# Interface mutations in a minibinder against a DUF6973 protein

The target was a DUF6973 domain-containing protein from Bacteroidota.

Target sequence: MNQSVEKSVLWAKKITDLHEQLAPNSCLEMQMDLHNNKIGRVIFVEHKLYQENQEIIISVLKEKIKTAGLISKPSEIENFNNEFVYLEEL

Starting binder sequence: RERALEVFRELLPRVVRRVEELSGDPRFREQAIDLFARPAGRFVARRRGPRAGRRYARRFARAVRERYPDFDPTPEDLPAIALIVLIEFVLQL

This is the structural model for those sequences.
């Protein structure tokens, strides 16, 4: 199972990185998405979400989203090493 | 943010069910790739409309097949991959 989890994380990274390479995103959006994808993978492994039910998974994500940091430029991303980040819409 | 969790709560059971349906499907690899292509296409569709989104989804699926020819998940591996990918795409909403 541990090898399967490691392969799964690797493949998820490759798939979402490919999306970021192909998608018509701004530089800031791409850097935000790459960061959030990384945090998502960290949470998946750290909280062992591969063995949890849906309600626990949602609860973990809910807590992490509560502490997400608002950014407006790429240099701010480094301030949120273990947190999601988001852009203000508008 | 709370909106993203609501979308995730609705989509997760559907993704899990789809993964279970794909087990034993002779087209498993192609269907697994399509599982990821749909949310990628929806991201583009939000920005450029549904036709552009469908076109992107096909391009994305083709790119996965060409760039990752060794991507051949087992039915045991796919749920984890799909969960991680779903988390990451929902966060982009």
């Amino acid at each position: 199972m541990n090898q399967s989890v490691e392969k799964s994380v690797l493949w998820a990274k490759k798939i979402t990185d490919l999306h970021e390479q192909l998608a018509p995103n701004s530089c800031l959006e791409m850097q935000m998405d790459l960061h959030n994808n990384k945090i998502g993978r960290v949470i998946f492994v750290e909280h062992k979400l591969y063995q949890e039910n849906q309600e626990i998974i949602i609860s973990v994500l809910k807590e992490k989203i509560k502490t997400a940091g608002l950014i407006s430029k790429p240099s701010e991303i480094e301030n949120f090493n273990n947190e999601f980040v988001y852009l203000e819409e508008l | 943010r709370e909106r993203a969790l609501e979308v995730f709560r609705e989509l997760l059971p559907r993704v899990v069910r789809r993964v279970e349906e794909l087990s034993g499907d002779p087209r498993f690899r192609e269907q697994a790739i399509d599982l990821f292509a749909r949310p990628a296409g929806r991201f583009v569709a939000r920005r450029r409309g549904p036709r552009a989104g469908r076109r992107y989804a096909r391009r994305f699926a083709r790119a996965v097949r060409e760039r990752y020819p060794d991507f051949d998940p087992t039915p045991e591996d796919l749920p984890a991959i799909a969960l991680i990918v779903l988390i990451e795409f929902v966060l982009q909403l």

All structures and effects on binding described here were predicted computationally, and none was measured in a laboratory.

## The binder's N-terminus and helices 2 to 4

The first variant was Arg1→His + Ala40→Pro. Binder Arg1 lay against target Ile65 and Tyr86, while Ala40 only grazed target His19. Applied to the starting design, the pair was predicted to be binding-neutral and was not kept. His1 retained both neighbors and Pro40 rested on target His19, while binder Arg48 left target Pro24. The small gain and loss may have offset each other.

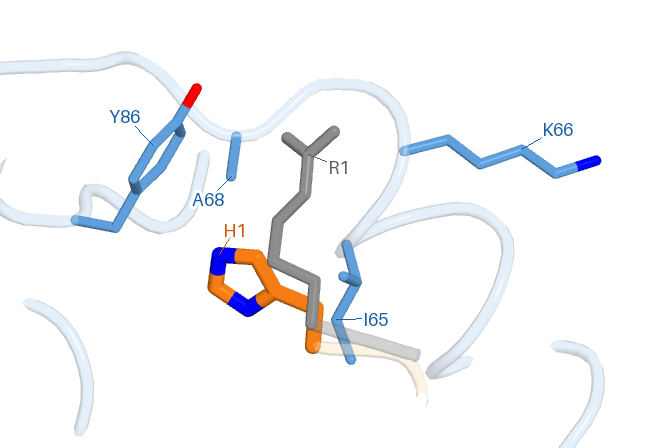
Binder Arg1→His, with the old side chain in gray, the new one in orange, and target residues including Ile65 and Tyr86 in blue. These views use one predicted model apiece and draw its polar contacts as dashes; a bond that most other predictions lack is treated as absent in the text.

Arg1→Trp + Ile84→Trp changed the same terminal residue along with Ile84, which sat among target Val9, Ala12 and Phe44. In the predictions, this variant came out behind the starting design. It could not be placed reliably on the target, so its contacts were unknown. Tryptophan may have been too large for the space at position 84, although neither mutation was tested alone.

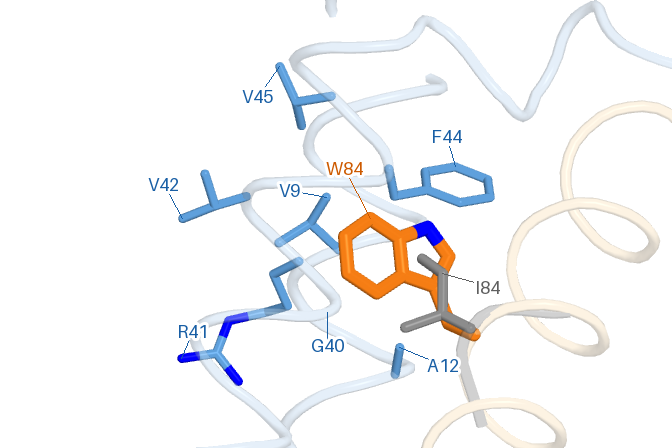
Binder Ile84→Trp with target Val9, Ala12 and Phe44.

In Tyr68→His + Glu88→Gln, the original tyrosine touched target Trp11, Lys14 and Leu18 and hydrogen-bonded to the Lys14 backbone. The glutamate hydrogen-bonded to target Thr16, touched Asn37 and formed a salt bridge with Arg41. The variant's computed standing matched that of the starting design. His68 kept only its packing against target Trp11 and Lys14, and Gln88 against Thr16 and Asn37, suggesting that the lost polar bonds were dispensable in this setting.

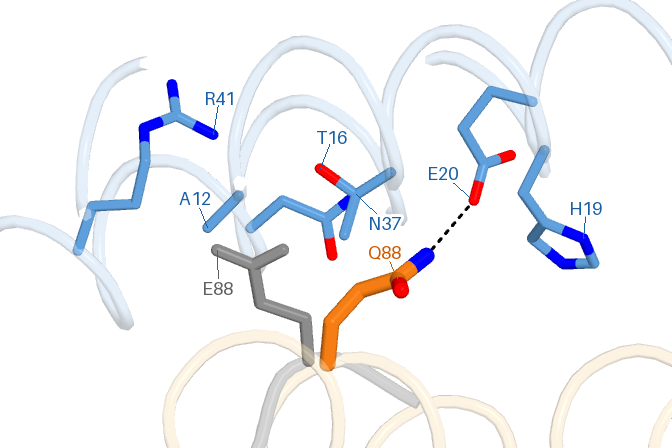
Binder Glu88→Gln with target Thr16, Asn37 and Arg41.

Arg67→Gln + Tyr68→His repeated the histidine mutation and replaced an arginine that lay on target Leu18 and hydrogen-bonded to Gln21. Applied to the starting design, it left predicted binding about the same. Gln67 scarcely reached either partner, and His68 again met target Trp11 and Lys14. The end of binder helix 3 appeared to tolerate shorter side chains.

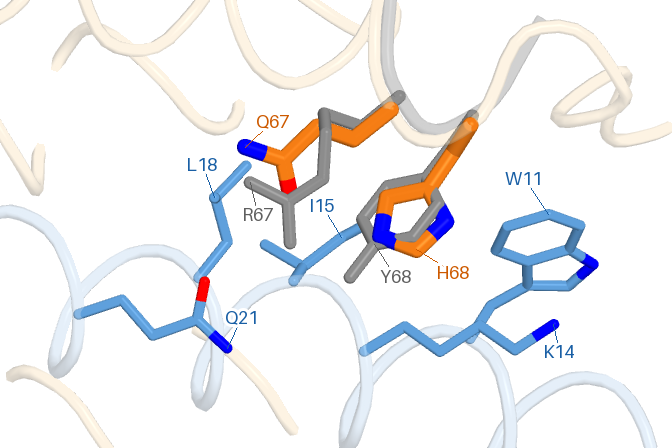
Binder Arg67→Gln + Tyr68→His with target Trp11, Lys14, Leu18 and Gln21.

Ala40→Glu + Arg67→Glu placed acids where the binder had brushed target His19 and contacted Leu18 and Gln21. This variant was predicted to fall behind the starting design, and no dependable complex emerged. Since proline and glutamine had been tolerated at these respective positions, the added negative charge was a plausible cause.

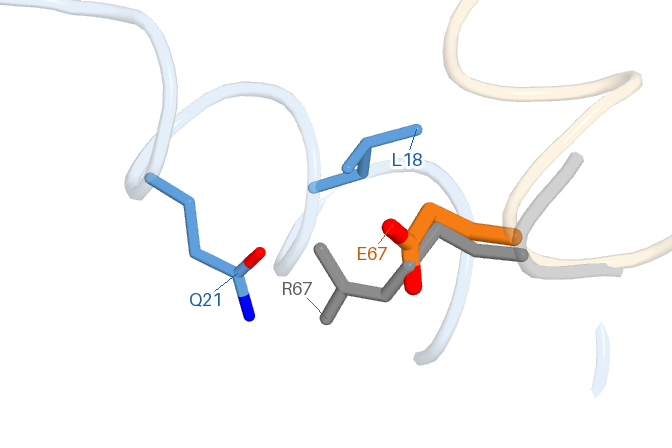
Binder Arg67→Glu with target Leu18 and Gln21.

Arg48→Glu + Ala63→Leu replaced residues resting on target Pro24 and Leu18, respectively. In modelled binding, the pair matched the starting design. Glu48 hardly reached Pro24, and Leu63 met target Leu22 in place of Leu18. Trading one hydrophobic neighbor for another probably offered little net benefit.

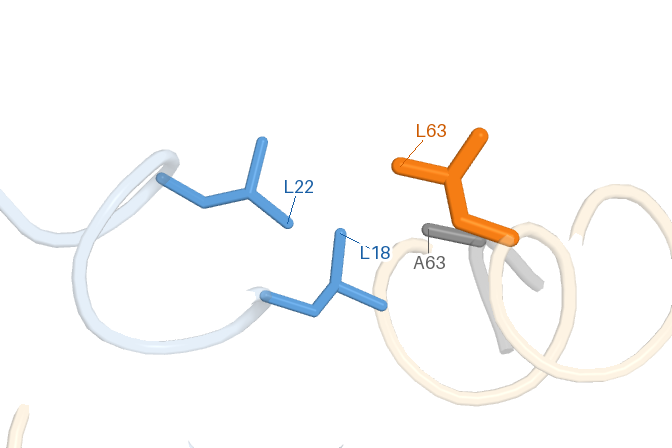
Binder Ala63→Leu with target Leu18 and Leu22.

Phe71→Asp + Glu88→Met removed an aromatic ring from target Trp11 and Ile15, and a carboxylate from target Thr16, Asn37 and Arg41. Applied to the starting design, these mutations were predicted to disfavor binding. The binder's placement was too uncertain to assign contacts. A charged aspartate beside two hydrophobic residues was a likely liability, though the methionine may also have contributed.

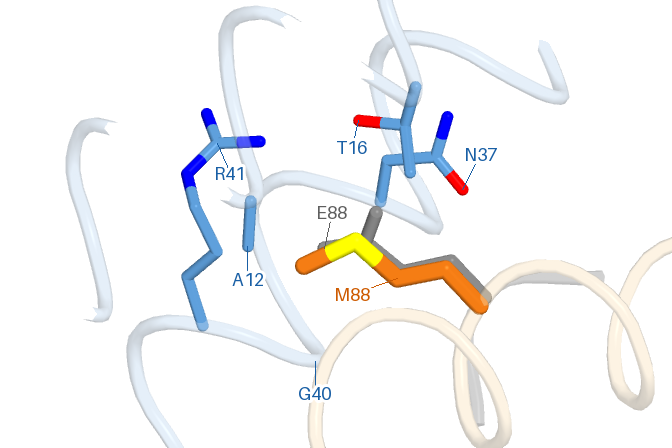
Binder Glu88→Met with target Thr16, Asn37 and Arg41.

## The surfaces around target His19 and Phe44

In Ala52→Ser + Gln92→Asn, the alanine had no lasting target contact, whereas the glutamine hydrogen-bonded to target His19 and Glu20 and touched Asp33. The prediction put this variant level with the starting design, which remained the best design so far. Ser52 found no partner either, and the shorter Asn92 kept Glu20 and Asp33 but lost His19. That hydrogen bond apparently mattered little.

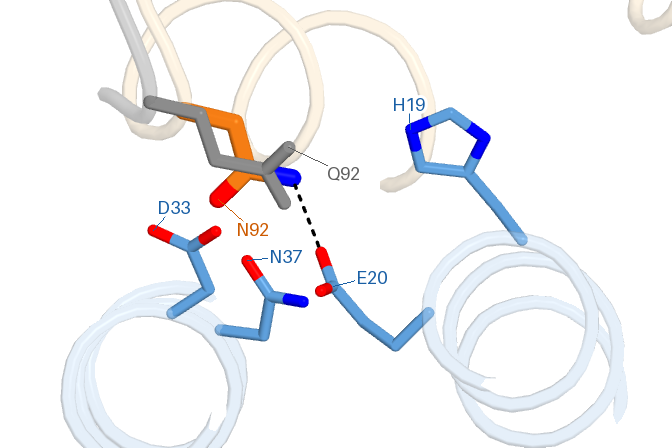
Binder Gln92→Asn with target His19, Glu20 and Asp33.

Tyr56→His + Ala80→Asn involved two separate patches. Binder Tyr56 lay against target His19 and Leu22, hydrogen-bonding to the side chain and backbone of His19, while Ala80 touched target Phe44. The pair was computed to outperform the starting design and became the best design so far. His56 kept the packing and the side-chain hydrogen bond and added target Ala23, while Asn80 stayed on Phe44. Binder Phe60 also gained target Leu22. The smaller ring may have fitted more closely, but its effect could not be separated from that of Asn80.

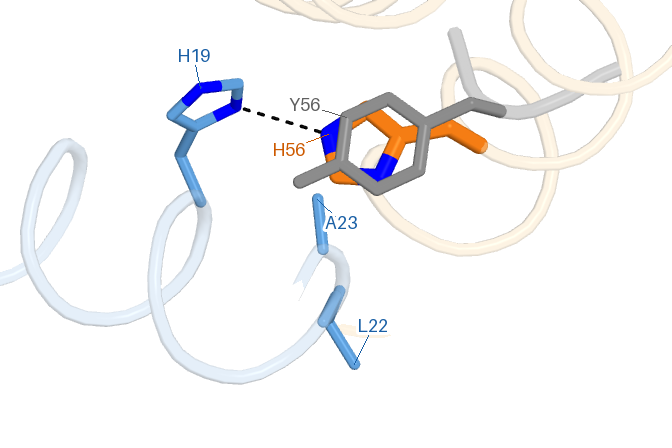
Binder Tyr56→His with target His19, Leu22 and Ala23.

Val44→Leu + Phe89→His altered a valine that skimmed target His19 and Ala23 and a phenylalanine that leaned on His19. Applied to the best design so far, the pair was predicted to disfavor binding. Leu44 made no persistent contact, His89 stayed on target His19, and binder Tyr68 lost target Leu18 and its hydrogen bond to Lys14. Extra bulk at position 44 or polarity at 89 may have shifted the binder.

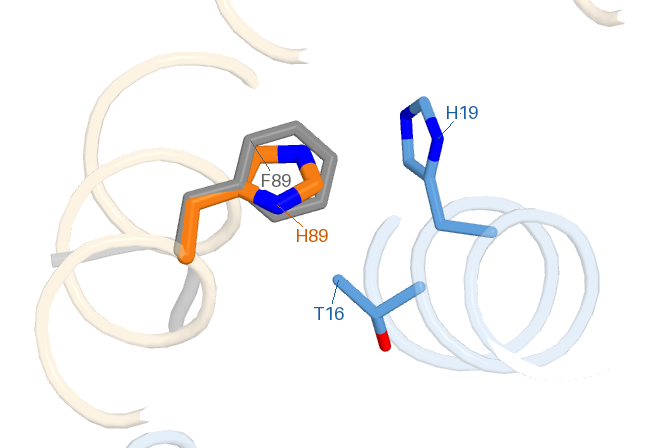
Binder Phe89→His with target Thr16 and His19.

Phe43→Val + Pro79→Arg changed two residues that had no stable target contact in the best design so far. This variant came out far ahead in predicted binding, and both mutations were carried forward. Val43 packed against target His19, and Arg79 hydrogen-bonded to the backbone of target Tyr50. Binder Val44 and Arg47 also gained packing against target Pro24 and Glu29, respectively. Valine may have let helix 2 settle while the long arginine reached a new partner, but neither was tested alone.

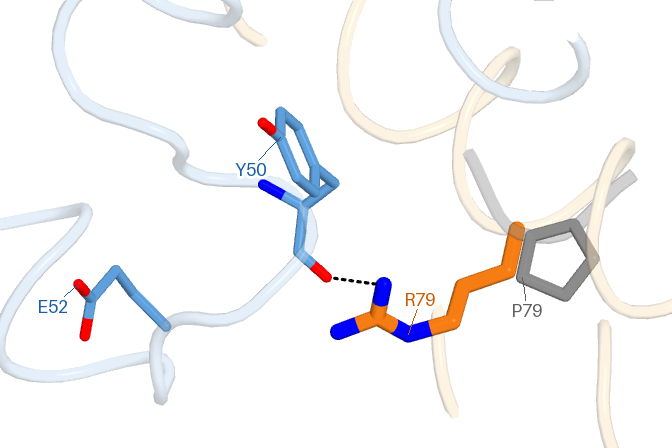
Binder Pro79→Arg with target Tyr50 and Glu52.

## Binder helix 4 and position 56

Asp77→Glu + Glu88→Gln lengthened a residue hydrogen-bonded to target Ser4 and neutralized the one engaging target Thr16, Asn37 and Arg41. The pair was predicted to underperform the best design so far. Glu77 formed a salt bridge with target Lys7 and a backbone hydrogen bond with Ser8. Gln88 hydrogen-bonded to Thr16 and the Asn37 backbone but lost Arg41. That loss may have been costly here, although Gln88 had been tolerated in an earlier combination.

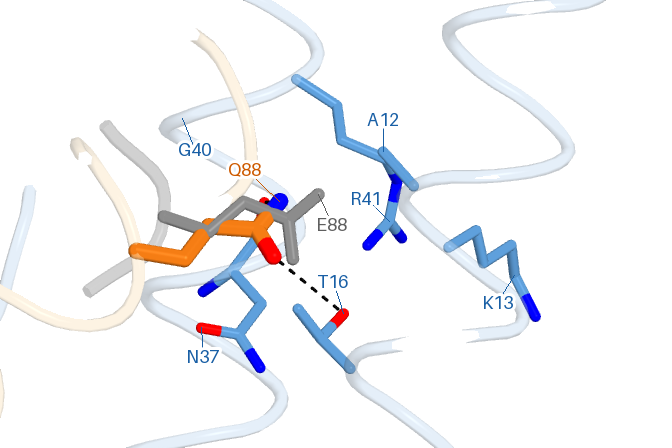
Binder Glu88→Gln with target Thr16, Asn37 and Arg41.

His56→Ile + Phe89→Tyr replaced the histidine bonded to target His19 and flanked by Leu22 and Ala23, along with the ring now lying on target Thr16 and His19. Applied to the best design so far, it was predicted to disfavor binding strongly. Ile56 only grazed Leu22, and Tyr89 held no consistent contact. Isoleucine's side chain cannot hydrogen-bond, and the tyrosine hydroxyl may not have fitted, so both could have loosened the hold on His19.

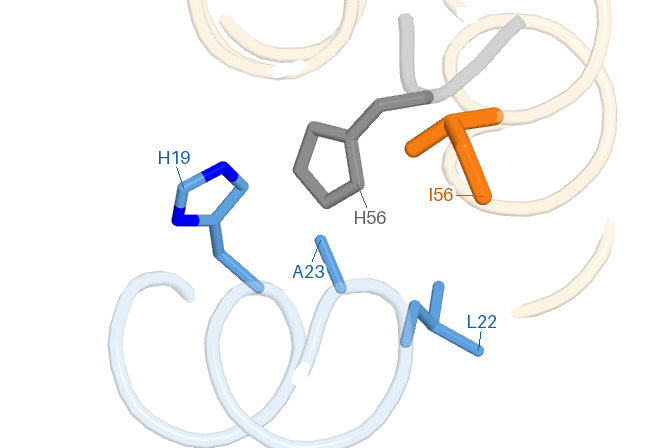
Binder His56→Ile with target His19, Leu22 and Ala23.

His56→Val + Leu91→Tyr changed the same histidine and a leucine seated on target Ile65 and Phe84. The computed result put it behind the best design so far. Tyr91 kept both neighbors and added target Tyr86, but Val56 made only glancing contact with target His19, Leu22 and Ala23. Losing the histidine's packing and hydrogen bond probably outweighed any gain from the tyrosine.

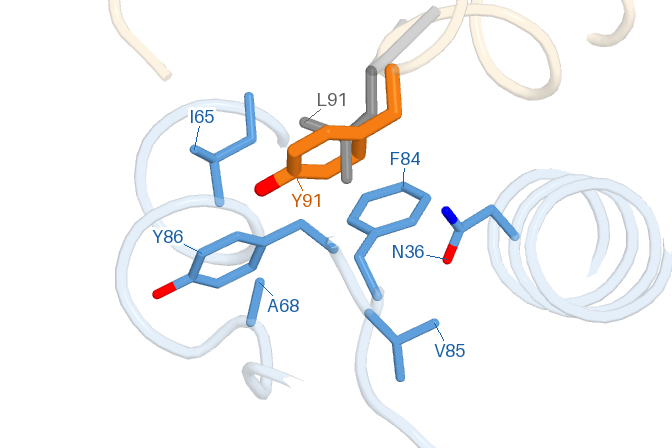
Binder Leu91→Tyr with target Ile65, Phe84 and Tyr86.

## Binder helix 1

Leu5→Met + Leu12→Val altered one leucine touching target Lys62 and Ile65 and another touching Gln54 and Ile58. The pair was predicted to underperform the best design so far by a wide margin. Met5 added target Ile58 and Leu61, whereas Val12 kept only Gln54. Binder Leu83 and Ile84 lost target Ile57 and Ser8, respectively. Valine's shorter reach and weaker preference for helices may have disturbed the packing, but the contacts did not fully explain so large a drop.

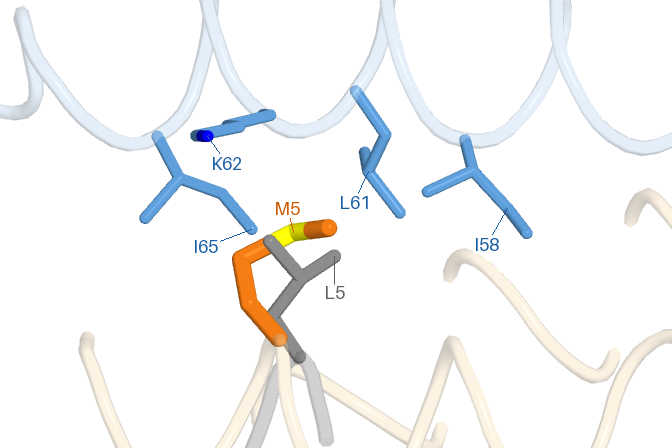
Binder Leu5→Met with target Ile58, Leu61, Lys62 and Ile65.

Leu12→Tyr + Phe89→Tyr put tyrosines at the positions facing target Gln54 and Ile58, and target Thr16 and His19. Applied to the best design so far, they weakened predicted binding greatly. Tyr12 exchanged Ile58 for target Ile57, Tyr89 again lacked a stable partner, and binder helix 2 lost contacts with target Pro24 and Glu29. Both variants containing Tyr89 fared much worse, suggesting a poorly accommodated hydroxyl, though each carried another suspect mutation.

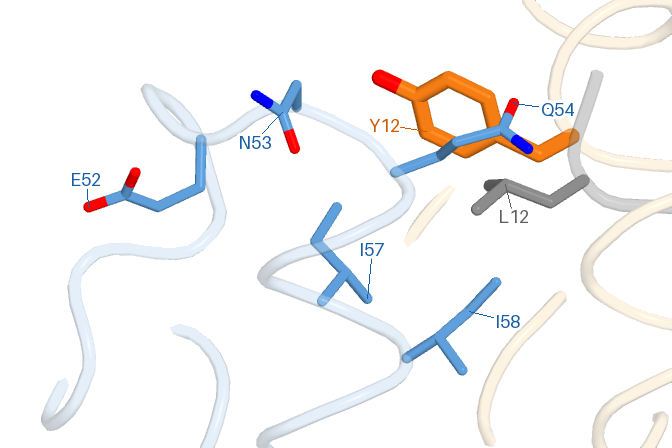
Binder Leu12→Tyr with target Gln54, Ile57 and Ile58.

## The target's N-terminal helix

In Phe36→Leu + Asp77→Glu, the phenylalanine had rested on target Ile15 and the aspartate had hydrogen-bonded to target Ser4. The variant was predicted to come out ahead of the best design so far, and it took that place. Leu36 scarcely reached Ile15, which binder Val64 now contacted. Glu77 again formed a salt bridge with target Lys7 and a backbone hydrogen bond with Ser8. Its extra length plausibly helped it reach the lysine. The contrast with Asp77→Glu + Glu88→Gln suggested that retaining Glu88, introducing Leu36, or both also mattered.

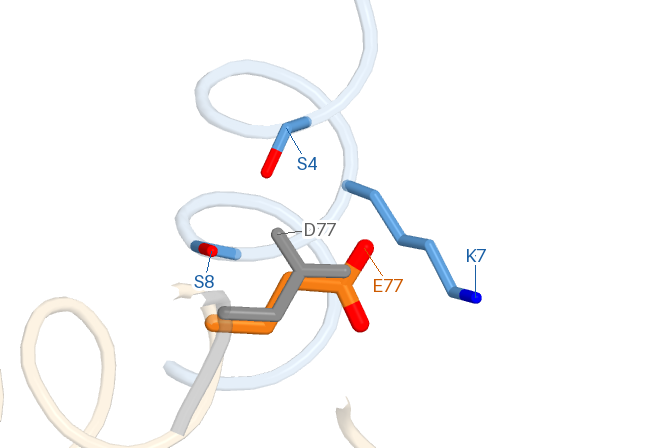
Binder Asp77→Glu with target Ser4, Lys7 and Ser8.

Arg1→Ala + Tyr68→Gln shortened two side chains. The arginine touched target Ile65 and Tyr86 and hydrogen-bonded to the Ile65 backbone, while the tyrosine lay against target Trp11, Lys14 and Leu18. In predicted binding, the pair matched the best design so far and was not adopted. Ala1 only brushed Ile65, and Gln68 kept only Trp11, implying that the lost contacts contributed little.

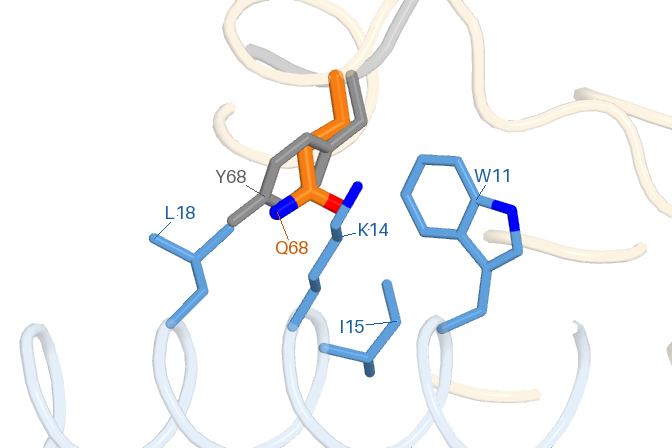
Binder Tyr68→Gln with target Trp11, Lys14 and Leu18.

## The whole interface

The best design overall carried Phe36→Leu + Phe43→Val + Tyr56→His + Asp77→Glu + Pro79→Arg + Ala80→Asn. It ranked far above the starting design in predicted binding, and its interface was modelled with confidence.

Final binder sequence: RERALEVFRELLPRVVRRVEELSGDPRFREQAIDLLARPAGRVVARRRGPRAGRRHARRFARAVRERYPDFDPTPEELRNIALIVLIEFVLQL

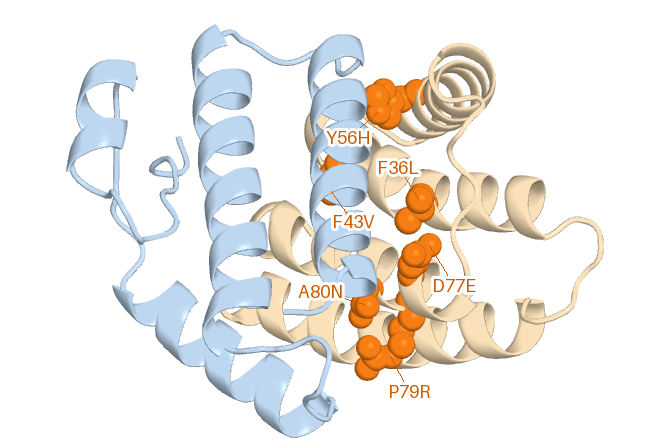
The final complex, with the target in pale blue, the binder in pale orange, and side chains that differ from the start as orange spheres.

The predictions favored a binder with a hydrophobic face on helix 4. Its Ile81, Leu83, Ile84 and Ile87 covered target Ala12, Phe44, Ile57 and Leu61, and its Val90 and Leu91 met target Ile65 and Phe84. Binder Leu5, Phe8 and Leu12 extended this face along the target helix from Gln54 to Ile65, while binder Phe60 and Phe71 covered target Ile15 and Trp11.

Around target His19, the preferred binder residues were a compact valine at 43, a hydrogen-bonding histidine at 56 and a nonpolar phenylalanine at 89. The favored polar contacts joined binder Glu77 to target Lys7, Arg79 to the target Tyr50 backbone, and Glu88 to target Thr16 and Arg41. Binder positions 1 and 68 tolerated smaller residues.

Because mutations were tested in pairs, each single-residue preference remained an inference. With that limit, the predictions favored avoiding tryptophan at binder position 84, aliphatic residues at 56, tyrosine or histidine at 89, valine or tyrosine at 12, and acids at 40, 67 and 71.